A tyrosine sits between two aspartates on a loop of our target, a ubiquitin-like domain-containing protein from Micrococcales. Facing it is an antibody Fv, with its heavy chain (HC) and light chain (LC) each numbered sequentially.

The target sequence: MPDRHIDISLEFNGQQLDLRVPTAVTLLRLSELIGTVLAQRGIRMPPRWRLRLKDKALALGDYDVIDDFPVGDGDVFQVVSAAD

The starting antibody: VH: QVQLVESGGGVVRPGRSLRLSCAASGFTFSDYEMNWVRQAPGKGLEWVAYINRIGITKYYRDSVKGRFTISRDDSKNTLYLQMNSLRTEDTAVYYCARLLGVTWSPGGYPNAMDVWGLGTTVTVSS VL: DIVMTQSPLSLSVTPGEPASISCRSSQSVLSFMGINYLDWYLQKPGHSPQLLIYLASNRASGVPDRFSGSGSGTEYTLKISRVEAEDVGVYYCMQGLEIPLTFGQGTKLEIK

Folding the sequences together gives this model.
């Protein structure tokens, strides 16, 4: 069974970045993968941050696996400062 | 008042089974991820198993994988640990613990265990 | 697995004096998101563990302000500014970054 990927938009600082991401991972692992990609592109992140789904009433914990929840193509994740 | 109470411990011979229960009260059980943590006599704390809020994602320490099953029944506000093929090294006090809530709060997303049960003792001996 | 190492394993403190407990991880428990996945628990004699500090420096509800946590990456410290008799017990650090969750071996605090 091939690893499932989805096409999402990442929203930060009024900008968007389209990413293709794996879903057989925890939210914590996904956040780290996204952070690595942003760092490789020279994008500056807040000192402490986390991901939030935009316009969904779905809260995911760090250990929740993305595949277990209704998160799919076209969803938008926001980078929010954890210090807010 | 927020409370977790474990039950189902006992003295059994190696190779037998026990089922632990953890009864939750004073909070919305279905909103919380849960752990089992154990402590062998005179020893430190050891994480055993995790279950997410919806009962789908489960993790186990390697030494119990394939023998123990964590589960939850939200209609009964109860967490379970089914322990099969018990070994003497499983002898411990078993605690259930609630993880801090999953929220999109500005203060972060804590994974700490803020409420612990009283513990139930499992003794596996020949 | 991330190994958590506490130092000292035992300490004896005169009431009113400060105490400091160190926790070192075999690899960083600072996430790429800048969050330190390090918690502190106290187990008083004959009791269940209780949460003291979460995410390195946040005091849990009801924990006195004489307890403080600090550190980042691989080194973390729990400080008690003035030890009281009720602080007796075993202190554990725990990392929450990676499964399996792992505890330090514990630090026994006693009153002199």

Every structure and binding outcome here is a computed prediction, not a measurement. Each variant is made from the working design, the best so far, and compared with it. Antibody residues carry HC or LC; unprefixed residues belong to the target.

## LC Met33Leu

Does LC Met33Leu help or harm predicted binding? It harms it. The methionine lies against Ser31, Glu32 and Trp49, and shares a backbone hydrogen bond with Trp49. Leucine cannot be placed reliably, but its branched shape may fit less well. Methionine stays.

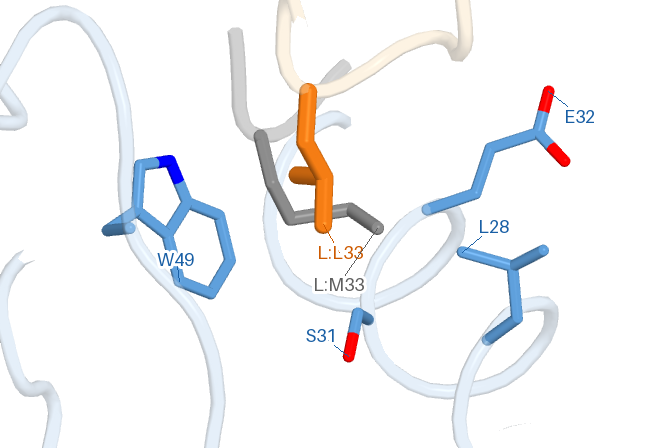
LC Met33Leu beside Ser31, Glu32 and Trp49, with the old side chain gray, the new one orange and target residues blue. Dashes in these pictures mark polar contacts in a single prediction; the text counts only contacts that most of the models share.

## HC Asn111Met

Where does HC Asn111Met land relative to the working design? Far below it, as predicted binding goes. The asparagine hydrogen-bonds to Asp62 and Tyr63. With the variant's structure uncertain, we cannot separate the loss of those bonds from a poor fit of methionine itself.

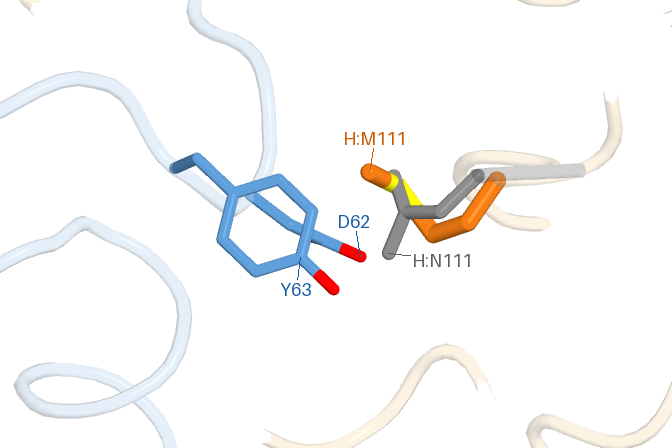
HC Asn111Met beside Asp62 and Tyr63.

## HC Glu33Lys and Trp104Gly

Do HC Glu33Lys and HC Trp104Gly leave modelled binding better or worse? Worse. The first removes a negative charge near Asp64, while the second strips away a ring resting on Arg52. Lost packing may outweigh any relief from repulsion, though no dependable structure supports this.

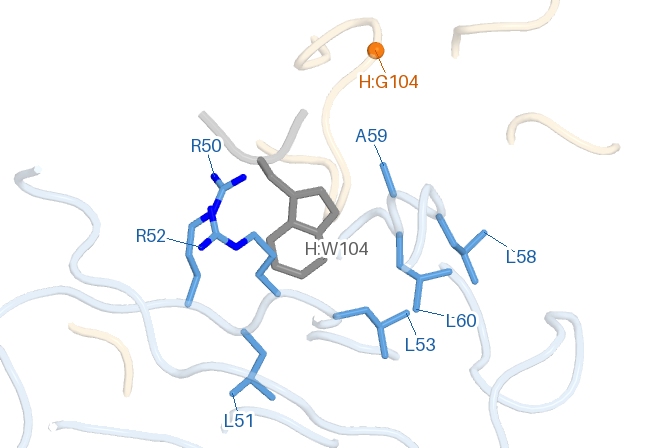
HC Trp104Gly, overlaid on the earlier pose, near Arg50, Arg52 and Leu58.

## HC Glu33His, Thr57Leu and Trp104Glu

Do HC Glu33His, HC Thr57Leu and HC Trp104Glu make a better binder? No, a far worse one is predicted. The threonine touches Val65 and gives Asp68 a hydrogen bond that leucine's side chain cannot supply. The ring against Arg52 also goes, as does the charge near Asp64, so blame cannot be assigned.

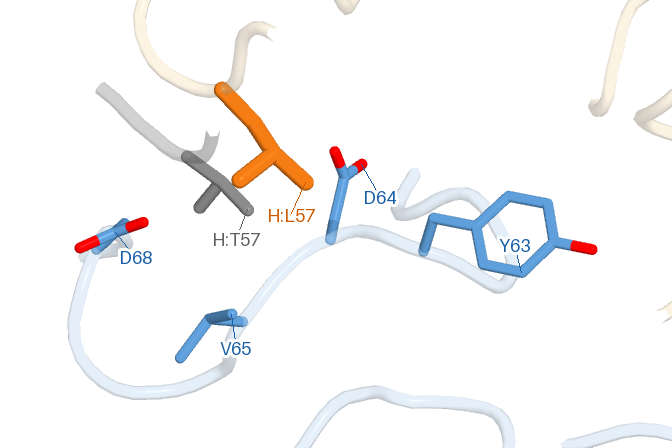
HC Thr57Leu beside Val65 and Asp68.

## HC Tyr109Arg

Is HC Tyr109Arg expected to help or harm? It harms greatly. The tyrosine packs against Arg50, Leu60 and Gly61. The new arrangement is unresolved, but trading an aromatic ring for a positive charge near Arg50 plausibly costs packing and adds repulsion.

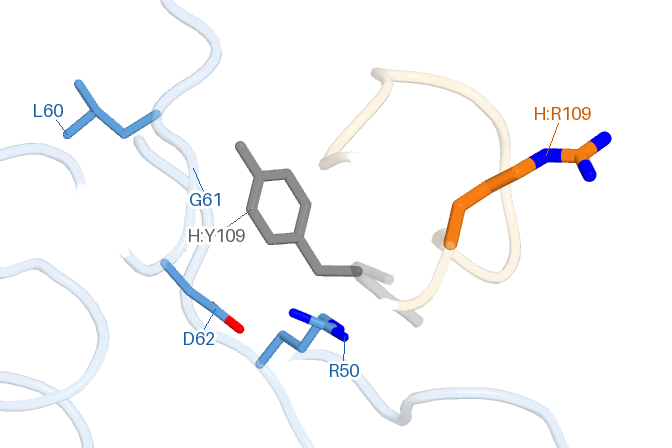
HC Tyr109Arg beside Arg50, Leu60 and Gly61.

## LC Gly34Tyr

Where does the prediction put LC Gly34Tyr? Below the working design. The glycine only grazes Pro47 and Arg48, and the variant has no trustworthy pose. Perhaps a ring lacks room here, or the loop needs glycine's backbone freedom.

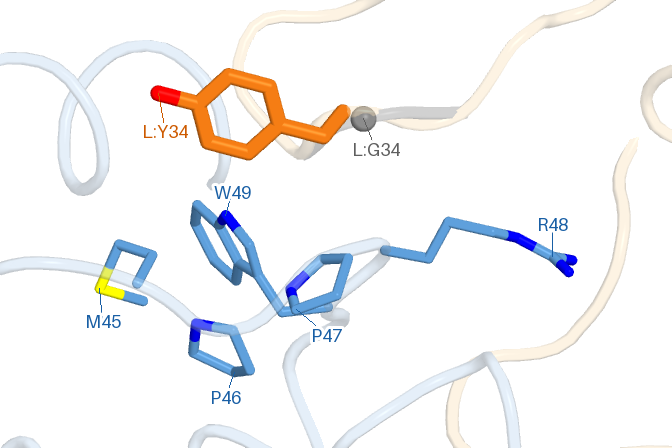
LC Gly34Tyr beside Pro47, Arg48 and Trp49.

## HC Arg53Thr and Thr57Asp

Is binding better or worse with HC Arg53Thr and HC Thr57Asp? Much worse, by computation. The arginine forms a salt bridge with Asp64 and hydrogen-bonds to the Ala59 backbone. Threonine probably cannot reach either, while the new aspartate puts an acid where Asp68 had a bonding partner. Either mutation could be responsible.

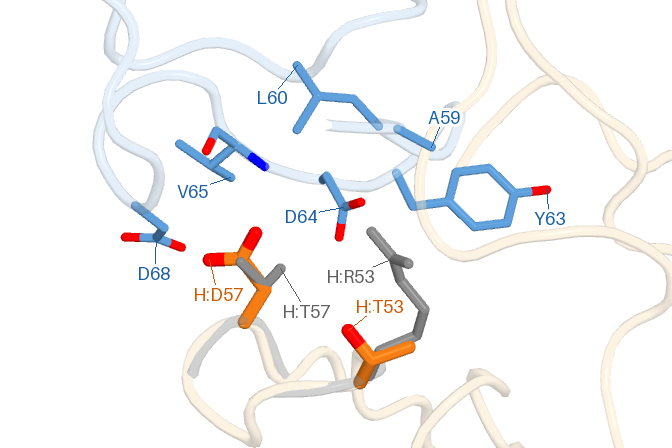
HC Arg53Thr and HC Thr57Asp, overlaid on the earlier pose, near Ala59, Asp64 and Asp68.

## LC Tyr37Arg

Does LC Tyr37Arg improve the binder? No, predicted binding weakens. The tyrosine lies against Leu28 and Asp62 and hydrogen-bonds to the latter. Arginine's placement is uncertain, but an opposite charge apparently cannot replace that ring and hydroxyl.

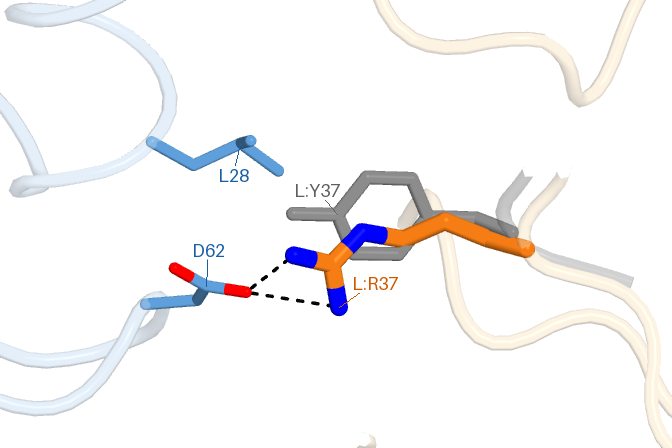
LC Tyr37Arg beside Leu28 and Asp62.

## HC Ile56Tyr and Val102Thr, LC Gly34Glu

Do HC Ile56Tyr, HC Val102Thr and LC Gly34Glu help or harm? They harm modelled binding severely. The isoleucine rests on Asp68, the valine brushes Ala59 and Gly61, and the glycine skims Pro47 and Arg48. Replacing that glycine again accompanies a loss, but without a reliable structure the cause stays open.

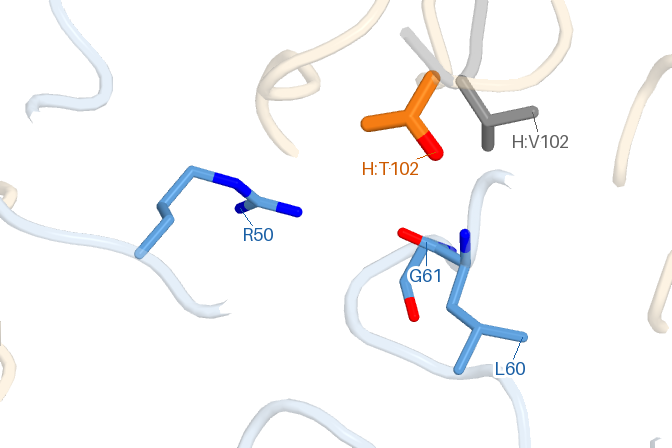
HC Val102Thr beside Arg50, Leu60 and Gly61.

## HC Pro106Glu

Where does HC Pro106Glu stand against the working design? About level in predicted binding. The proline scarcely reaches Ser81, Ala82 and Ala83, and glutamate finds no lasting contact, which suggests a peripheral position. Proline is retained.

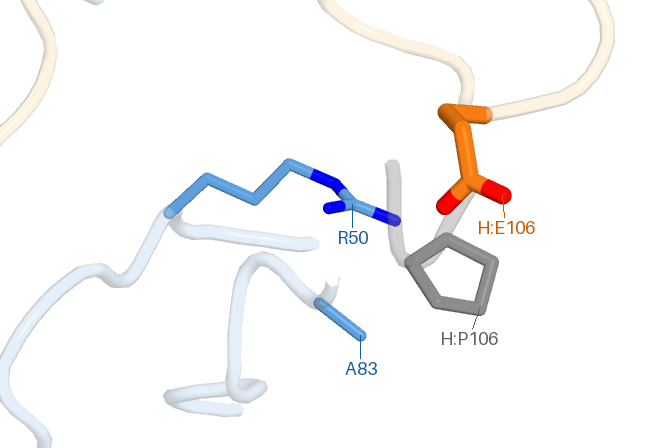
HC Pro106Glu near Arg50 and Ala83, with the old binder overlaid on the new pose.

## HC Tyr50Ala

Does HC Tyr50Ala leave binding better or worse? Far worse, the prediction says. The antibody's tyrosine packs against Tyr63, the tyrosine between the aspartates. Alanine probably leaves a hollow there, although the resulting pose is uncertain. We still hold the starting design.

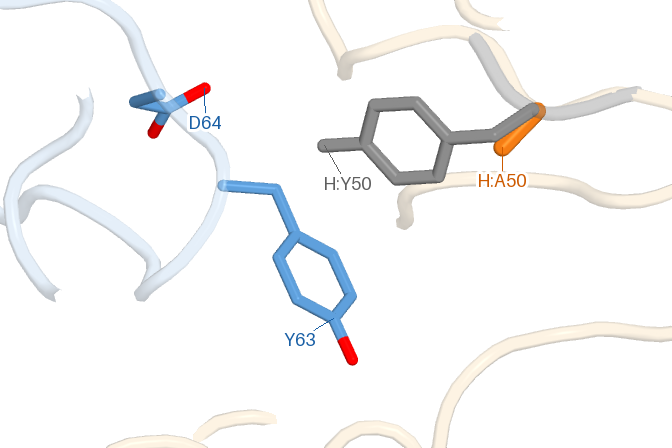
HC Tyr50Ala, overlaid on the earlier pose, near Tyr63 and Asp64.

## LC Met33Gln

Does LC Met33Gln make a better predicted binder? Yes, it does. Glutamine keeps the packing against Ser31 and Trp49 and the backbone bond, gives up contact with Glu32, and adds a hydrogen bond to Ser31. An unbranched chain with a polar tip seems to suit this spot. This becomes the working design.

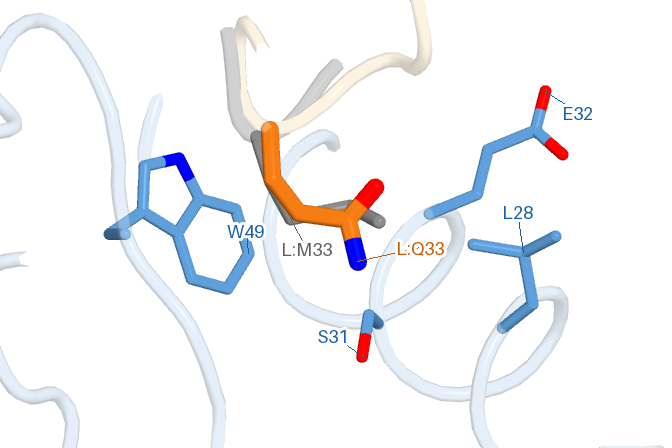
LC Met33Gln beside Ser31, Glu32 and Trp49.

## HC Ile54Tyr and Asn111Arg, LC Ile99Met

Do HC Ile54Tyr, HC Asn111Arg and LC Ile99Met help or harm? They help computed binding, and all three carry forward. At HC 54, contact with Phe69 gives way to packing against Leu58 and a hydrogen bond to the Ala59 backbone. The methionine settles against Tyr63, which isoleucine hardly reached.

The arginine loses asparagine's bonds to Asp62 and Tyr63 and finds no stable partner, so those bonds are dispensable in this setting. Elsewhere, HC Thr57 gains packing against Asp64, while HC Ile56 loses it against Asp68 and LC Tyr37 against Asp62. No single mutation can claim the gain.

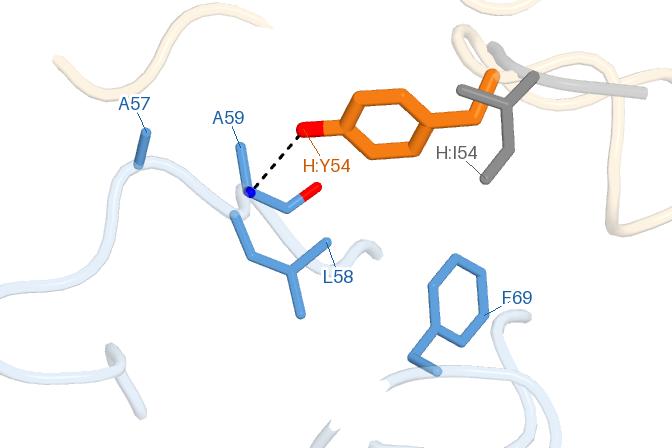
HC Ile54Tyr beside Leu58, Ala59 and Phe69.

## LC Gly96His and Leu101Phe

Where do LC Gly96His and LC Leu101Phe place the variant? Above the working design in predicted binding, so both are kept. Histidine preserves glycine's backbone hydrogen bond to Tyr63 and adds a side-chain bond, while phenylalanine turns a glancing touch on Tyr63 into packing. LC Tyr37 also regains its packing against Asp62. Together, the pair probably encloses Tyr63 more snugly.

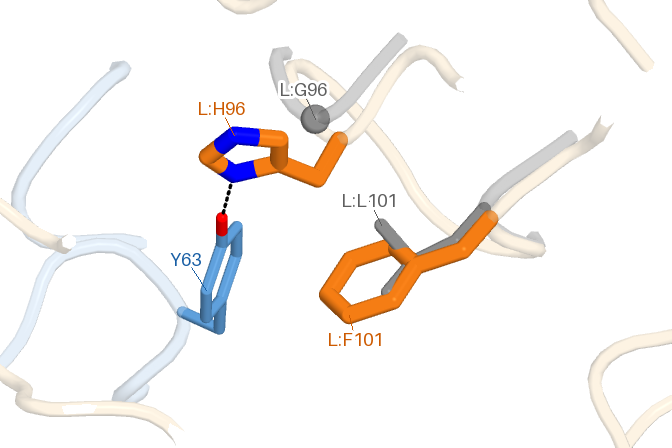
LC Gly96His and LC Leu101Phe beside Tyr63.

## HC Ile56Met, LC Tyr37Ile

Is modelled binding better or worse after HC Ile56Met and LC Tyr37Ile? Worse, and neither is kept. HC 56 touches Phe69 either way, but LC 37 loses its hydrogen bond and packing with Asp62. The pose shifts, moving LC Phe32 off Gly35 onto Leu28 and Ser31 and rearranging the contacts of LC Gln33. The lost tyrosine is the likelier cause, though it is not isolated here.

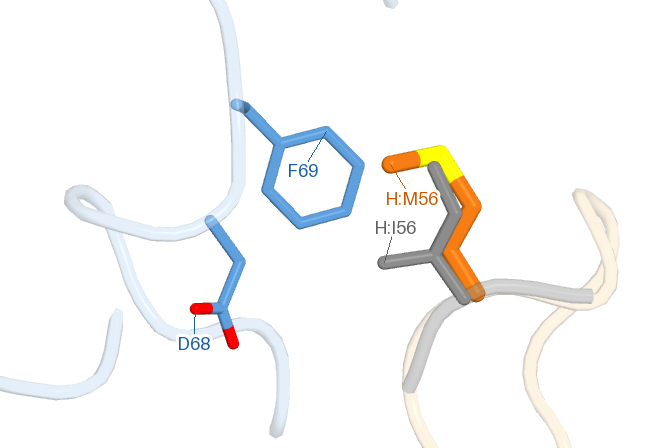
HC Ile56Met beside Asp68 and Phe69.

## HC Tyr54Trp and Tyr109Trp, LC Gln33Tyr

Do HC Tyr54Trp, HC Tyr109Trp and LC Gln33Tyr give a better binder? No, the prediction is worse, so they are dropped. HC 54 gains packing against Ala59 and Phe69 but loses its bond to the Ala59 backbone. LC 33 gains Leu28 but loses its bond to Ser31, and HC 109 moves from Ala82 to Arg50. Extra bulk may not repay the missing hydrogen bonds.

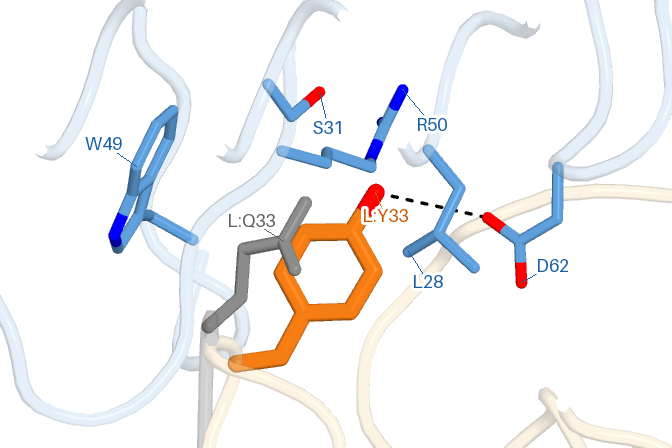
LC Gln33Tyr beside Leu28, Ser31 and Trp49.

## HC Asn52Asp and Tyr54His

Do HC Asn52Asp and HC Tyr54His help or harm? They harm predicted binding, and the working design stands. Asparagine's hydrogen bond to Asp64 becomes a close meeting of negative charges. Histidine keeps the bond to the Ala59 backbone but trades Leu58 for Phe69. Repulsion is a reasonable suspect, though altered packing may contribute.

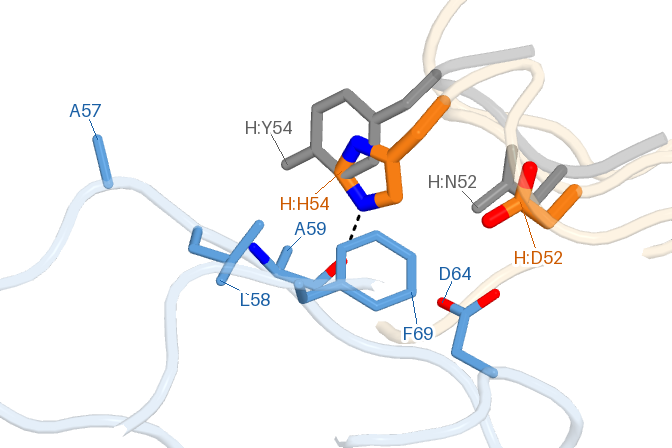
HC Asn52Asp and HC Tyr54His beside Leu58, Ala59, Asp64 and Phe69.

## What does this target want?

The best design overall combines HC Ile54Tyr and HC Asn111Arg with LC Met33Gln, LC Gly96His, LC Ile99Met and LC Leu101Phe. Its interface is confidently modelled, and its predicted binding is far better than at the start.

Its sequence: VH: QVQLVESGGGVVRPGRSLRLSCAASGFTFSDYEMNWVRQAPGKGLEWVAYINRYGITKYYRDSVKGRFTISRDDSKNTLYLQMNSLRTEDTAVYYCARLLGVTWSPGGYPRAMDVWGLGTTVTVSS VL: DIVMTQSPLSLSVTPGEPASISCRSSQSVLSFQGINYLDWYLQKPGHSPQLLIYLASNRASGVPDRFSGSGSGTEYTLKISRVEAEDVGVYYCMQHLEMPFTFGQGTKLEIK

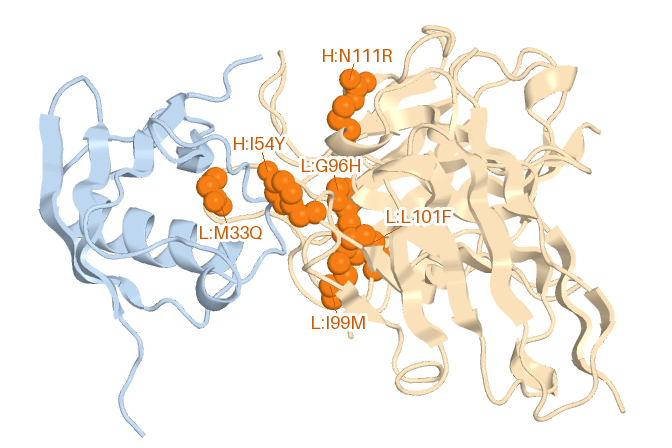
The final complex, with the target pale blue, the antibody pale orange and side chains that differ from the start as orange spheres.

The predictions favor surrounding Tyr63 with aromatic and hydrophobic side chains, namely HC Tyr50, HC Tyr59, LC Met99 and LC Phe101, with LC His96 supplying hydrogen bonds. For the flanking aspartates they favor neutral donors: LC Tyr37 for Asp62, and HC Asn52 and HC Thr57 for Asp64. Farther out, they favor a slender polar chain at LC 33 for Ser31, a hydrogen-bonding ring at HC 54 for Leu58 and Ala59, and keeping HC Tyr109 and probably HC Trp104.

They argue against shrinking HC Tyr50, enlarging LC Gly34, putting methionine at HC 111, or replacing HC Tyr109 or LC Tyr37 with arginine. Less firmly, since those mutations came in groups, they discourage new acids near Asp64 and Asp68, and bulk gained at the cost of hydrogen bonds.